Side-chain swaps in a minibinder against transcription elongation factor GreAB

The binder covered two neighboring patches on transcription elongation factor GreAB from Methylobacteriaceae. One was a helix with exposed hydrophobic side chains flanked by an arginine and a lysine. The other ran from a pair of aspartates into a loop bearing isoleucine and tryptophan.

Target sequence: MSTQQDLPPITLASCDYNRLLFTAAIGQKQGRHATDFLLSELRRAEICHPADLPEDVVSTNCRVIYRLDQEPKTRAHLLVHPDDMIWPGAEISVATPLGTALLGLRVGDRMPFLDEDGSLREVFVEGIGLRFLDDGSTVLRTGGTATPQPRHDLASTPDDRSTA

Starting binder, 81 residues with three helices: SLKGLSKAQQLAVMEQKKKNYDQNVDDMLANLDELEANSAKYLAKYGITLDAILQIKEDIKARRARAHRFFDRMFAAIRAQ

Folding the sequences together gives this model.
């Protein structure tokens, strides 16, 4: 019996999708190689309103907990747009092959991708940590459990008043 | 990152991070101005509307304002050490 590998479906909040279209358009203008993978993911994505994005789907501004290949070590990084990056050691740009591969996956998904050096890799999403909204508030999450959480309206006042 | 650095070194690191951040934002806004000036082309090719271009420019400016407050707080905290 043969093993079949299909790419997992991906879901993007419309705000991430729209912003990534700008990233892709600029990347094509600049001749960036990674743009083809990003465009491929954008073309196949299911787009939803930000309020409808499932809590177990990787988005920008969330800390994604993942494992690369068969490595025993779990990794955790905040997924960001390239022009939001301040801390490159703690953040992954969504415009990199790894960031593009993680974006829109559900907890438990596996996603093959070609890394920048041309090697074939696979990422496994183990969980999602803190998620930050555009208004600076956070959504409390504990991995991929579909446990109901107090909802933060994306357009409403954040409970966290830190200015960053 | 800043661990183990002197006050002067910490300020220099954060000044460079702010400079790089501001350059990246300025570059993105300049690219968006070009997309805006050619909006029919980008609508046809990518489905990017003029309204979306204008909205993302405003969103970037709002995020920059928040990032600058973060940088200001970091500078103040380092200087107070």

All structures and outcomes here were computed from models of the interface, not measured. Each variant was made from and compared with the baseline, the best design up to that point.

1. Arg73Ile was predicted to be harmless but no help. Neither side chain at this helix 3 position held a steady contact with the target, which probably explained the indifference. The starting design remained the baseline.

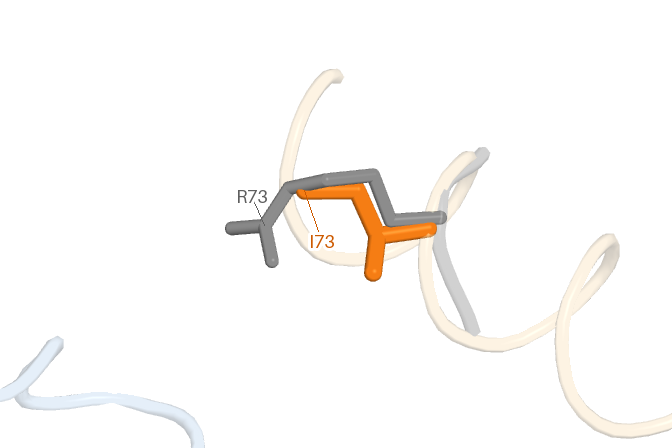
Arg73Ile, with the old side chain in gray overlaid on the new pose and the new one in orange; target residues, otherwise blue, are too distant to be drawn. The close-ups each come from a single predicted structure, whose polar contacts are dashed; the text follows the consensus of the predictions, so the two can differ.

2. Phe71Gln was computed to be strongly unfavorable and was dropped. The helix 3 phenylalanine had rested against target Ile86, and with glutamine the binder could not be placed reliably. A polar amide was presumably a poor substitute for a ring covering a hydrophobic side chain.

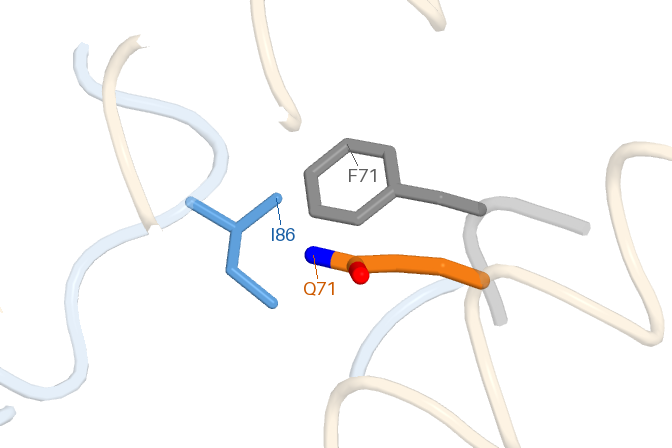
Phe71Gln beside target Ile86.

3. Arg69Lys left predicted binding about the same and was not kept. Both residues offered a positive charge on helix 3 without steadily engaging the target. Neighboring binder Phe70 lost its contact with target Trp87, at no evident cost.

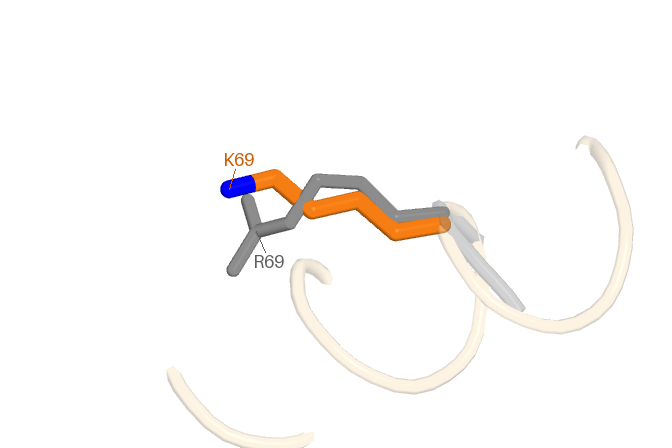
Arg69Lys, with the old binder overlaid on the new pose and no target residue near enough to show.

4. With Ile48Tyr, the modelled interface deteriorated sharply, so isoleucine stayed. From the loop between helices 2 and 3, it had nestled against target Leu21 and Phe22. Tyrosine gave no trustworthy binding arrangement, suggesting that its long, rigid ring did not fit there.

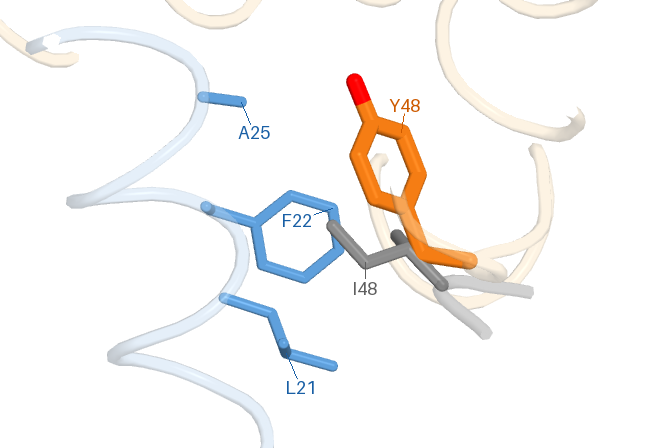
Ile48Tyr with target Leu21, Phe22 and Ala25.

5. Arg66Trp was neutral in the calculation and was not adopted. The helix 3 arginine had hydrogen-bonded to the backbone of target Asp134. Tryptophan bonded to the backbone of Asp135 instead and lay against target Asp135, Gly136 and Arg151. The binder shifted and traded contacts along the target helix, so gains and losses may have cancelled.

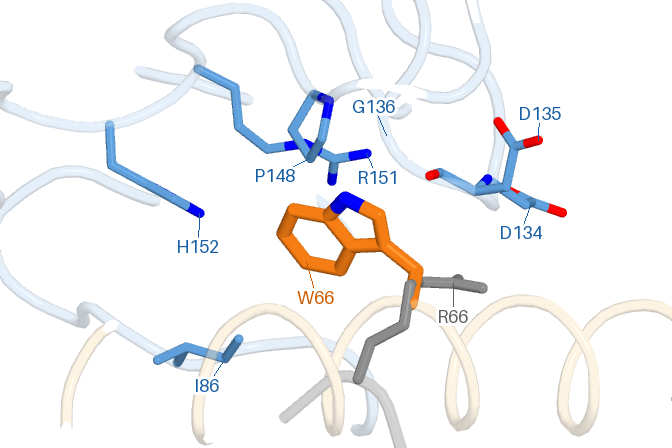
Arg66Trp among target residues including Asp134, Asp135, Gly136 and Arg151.

6. Lys45Met made no appreciable difference to the modelled interface, and the baseline stood. Lysine and methionine alike only grazed target Gln28 from helix 2, apparently too lightly for the loss of charge to matter.

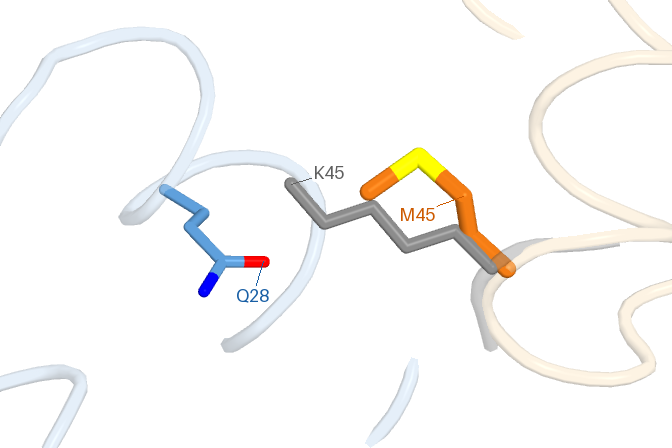
Lys45Met near target Gln28, with the old binder overlaid on the new pose.

7. Met28Tyr and Arg63Tyr together were predicted to be very harmful and were discarded. Met28, on helix 1, had touched target Ile26 and Asp83, while Arg63, on helix 3, had formed a salt bridge with target Asp84. No dependable pose emerged for the variant. Added bulk or the lost charge could have been responsible, but neither swap was isolated.

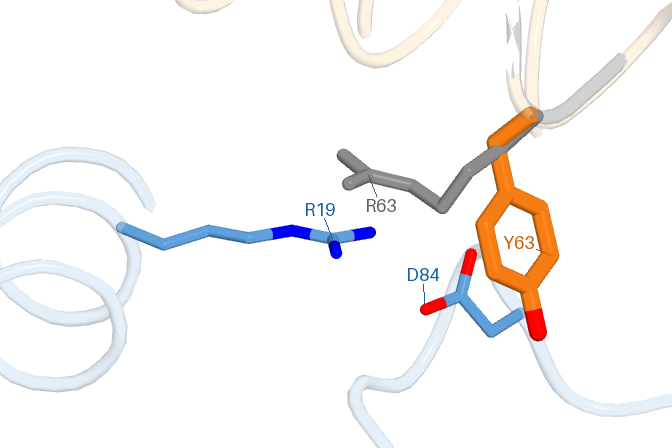
Arg63Tyr near target Arg19 and Asp84, with the variant overlaid on the earlier pose.

8. Asn31Glu was predicted to weaken binding and was set aside. The helix 1 asparagine had contacted target Ile26 and hydrogen-bonded to target Lys29. Glutamate made a salt bridge to that lysine and also reached target Phe22. However, packing changed elsewhere, with losses that included binder Ile48 against Phe22, and this rearrangement may have outweighed the new charge pair.

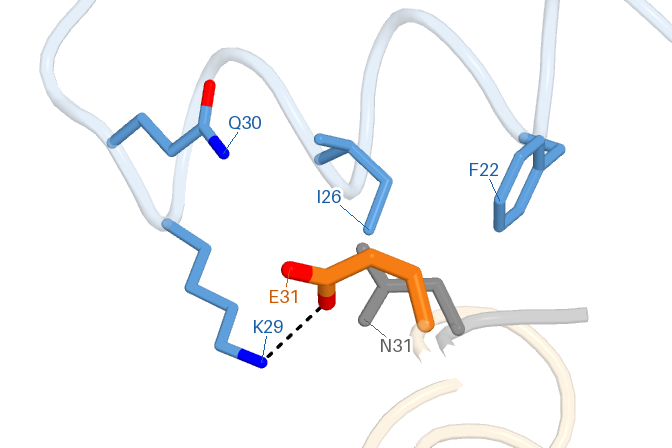
Asn31Glu with target Phe22, Ile26, Lys29 and Gln30.

9. With Leu35Met, the modelled interface improved, and this variant became the baseline. Leucine on helix 1 had reached only target Phe22, whereas methionine also met Ala25 and Ile26. Its longer, unbranched chain probably followed the hydrophobic face of the target helix more closely.

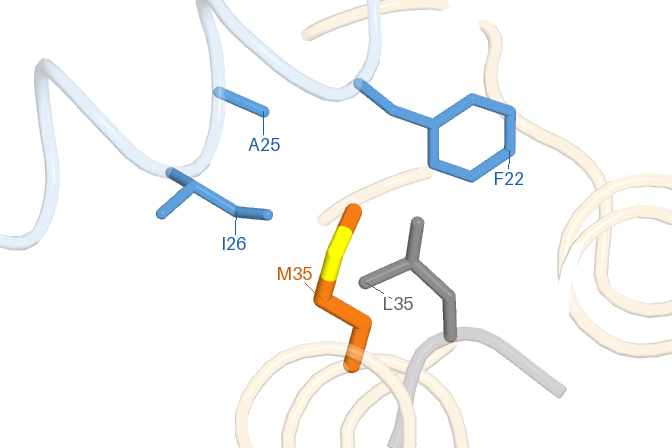
Leu35Met with target Phe22, Ala25 and Ile26.

10. Ile60Thr and Phe70Tyr, both on helix 3, were favored by the calculation and carried forward together. Position 60 only brushed target Asp83 before and after. Phe70 had leaned on target Ile86 and Trp87; tyrosine kept Ile86, added His152 and hydrogen-bonded to Trp87. That made tyrosine a plausible contributor, though the credit belonged to the pair.

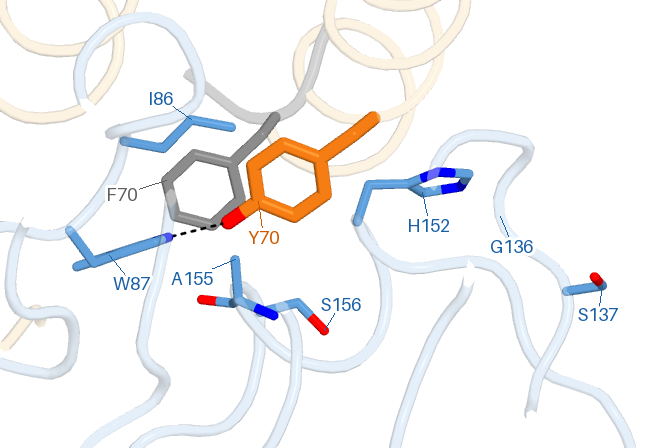
Phe70Tyr among target residues including Ile86, Trp87 and His152.

11. Met28Val was computed to be neither favorable nor unfavorable, leaving the baseline as it was. The shorter side chain still touched target Asp83 but no longer reached Ile26, suggesting that methionine's contact with Ile26 was dispensable.

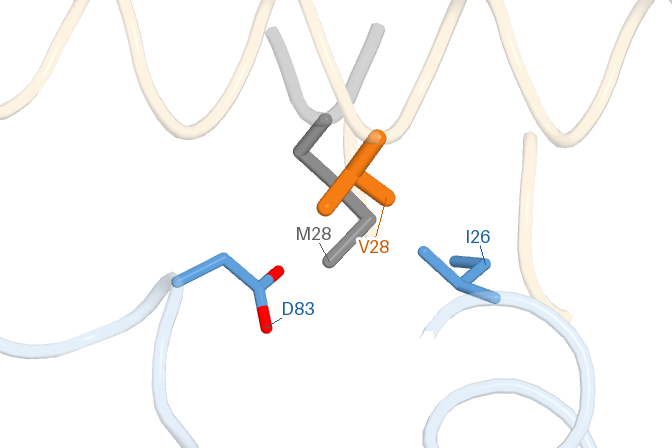
Met28Val with target Ile26 and Asp83.

12. Asn31Asp with Leu32Val was predicted to be harmless, without a gain, and neither helix 1 swap was kept. Aspartate stayed against target Ile26 and turned the hydrogen bond with Lys29 into a salt bridge. Valine lost leucine's contact with target Phe22, while binder Ala52 gained one. A negative charge at position 31 was thus tolerated, at least in this combination.

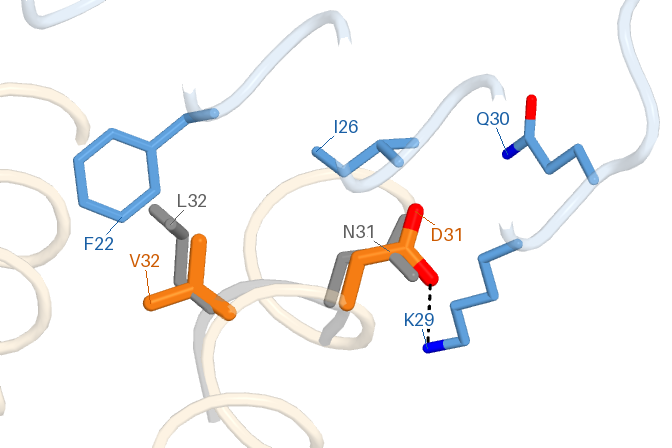
Asn31Asp and Leu32Val with target Phe22, Ile26, Lys29 and Gln30.

13. Arg73Met plus Met74Tyr left the modelled interface about level, so the baseline held. On helix 3, Arg73 had by now formed a salt bridge with target Asp153, which methionine gave up. Tyrosine settled against target Trp87 and Leu154, where Met74 had lacked a steady partner. The two effects may have offset each other.

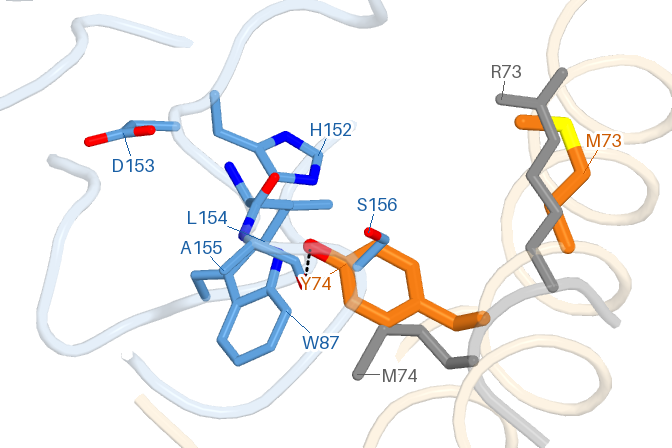
Arg73Met and Met74Tyr near target residues including Trp87, Asp153 and Leu154.

14. Tyr70Arg had little effect on predicted binding and was not retained. Arginine surrendered tyrosine's contacts with target Ile86, Trp87 and His152 and sat near the like-charged target Arg151. Binder Lys17 picked up Ile86, but the contacts did not really explain why the swap cost so little.

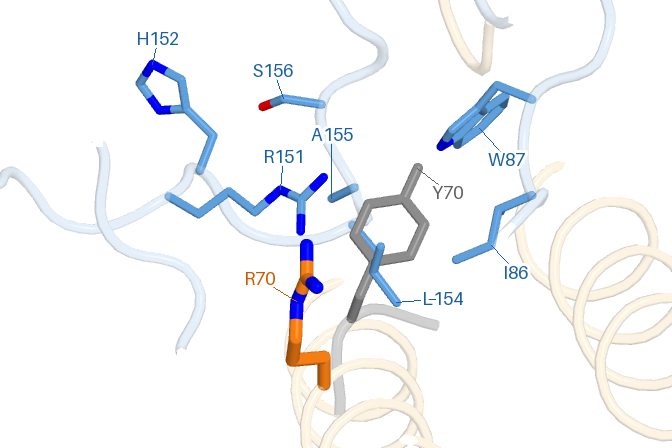
Tyr70Arg near target residues including Ile86, Trp87, Arg151 and His152.

15. Ile48Trp was heavily disfavored by the calculation and rejected. Tryptophan still touched target Leu21 and Phe22, and helix 3 even gained contacts with target His152, Asp153 and Leu154, so the contacts alone did not account for the result. Taken with Ile48Tyr, it suggested that this loop position suited a compact aliphatic residue better than a large ring.

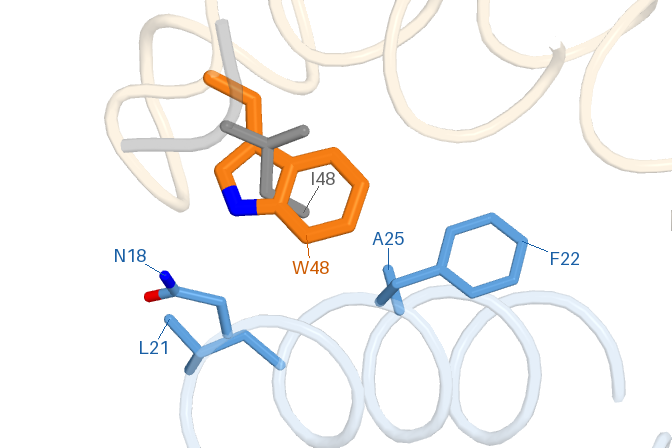
Ile48Trp with target Asn18, Leu21, Phe22 and Ala25.

16. Ala52Gln and Arg63Glu, both on helix 3, were predicted to weaken binding greatly and were dropped. Alanine had skimmed target Phe22, whereas glutamine hydrogen-bonded to target Asn18. Arg63 had formed salt bridges with target Asp83, Asp84 and Asp134; glutamate put a negative charge beside Asp84. The binder shifted and lost hydrogen bonds to target Gln28 and Lys29. Charge repulsion was a likely cause, though it was not tested alone.

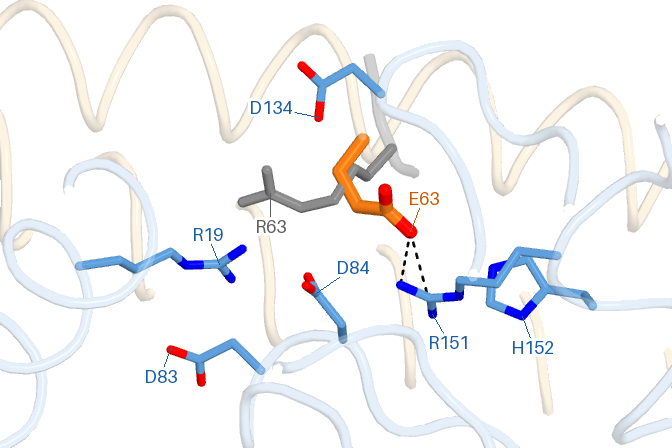
Arg63Glu among target residues including Arg19, Asp83, Asp84 and Asp134.

17. Ile53Glu was computed to be highly unfavorable and went no further. The helix 3 isoleucine had pressed against target Phe22, while glutamate found no steady partner, and binder Ile56 also let go of that ring. A carboxylate probably disrupted the hydrophobic cluster there.

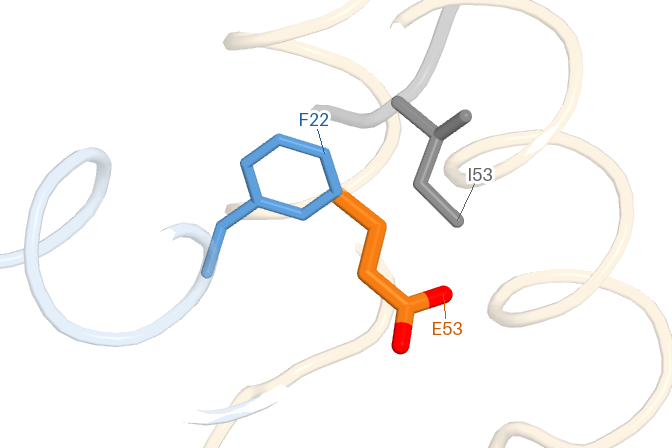
Ile53Glu beside target Phe22.

18. Met28Lys was predicted to strengthen binding and was kept. Lysine gave up methionine's contact with target Ile26 but stayed against Asp83 and formed a salt bridge with it. That pairing apparently outweighed both the nearby positive charge of target Arg19 and the loss of binder Arg63's bridges to target Asp83 and Asp84.

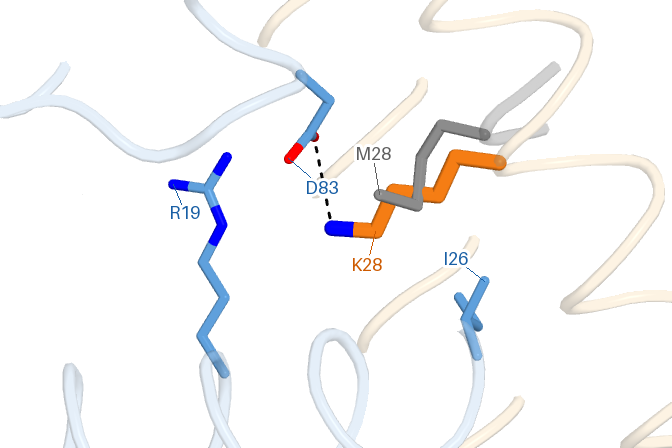
Met28Lys with target Arg19, Ile26 and Asp83.

The best design overall combined Met28Lys, Leu35Met, Ile60Thr and Phe70Tyr. Its interface was modelled with confidence and computed to be far more favorable than that of the starting design.

Final sequence: SLKGLSKAQQLAVMEQKKKNYDQNVDDKLANLDEMEANSAKYLAKYGITLDAILQIKEDTKARRARAHRYFDRMFAAIRAQ

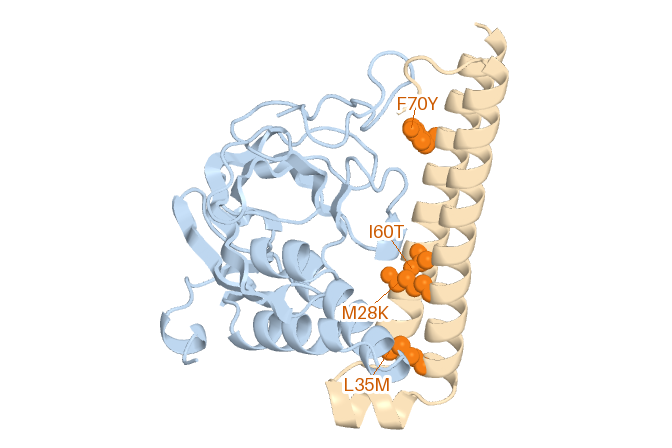
The final complex, with the target in pale blue, the binder in pale orange and side chains that differ from the start as orange spheres.

For this target, the predictions favored an aliphatic cluster around target Phe22, supplied by binder Leu32, Met35, Ile48, Ala52, Ile53 and Ile56. At target Ile86 they favored aromatic cover, most clearly from binder Phe71, with Tyr21 and Tyr70 alongside. Tyr21 was never varied, and position 70 also tolerated arginine. Between the patches, they favored positive side chains facing the target's aspartates, with binder Lys28 at Asp83 and binder Arg63 at Asp134. Along the rim, binder Asn31 and Glu34 met target Lys29, and binder Tyr46 met target Gln28.

The predictions argued against large aromatics at binder position 48, glutamate at 31 or 53, and glutamine at 71. Both paired swaps that removed Arg63 were also strongly disfavored, which made keeping it the cautious choice.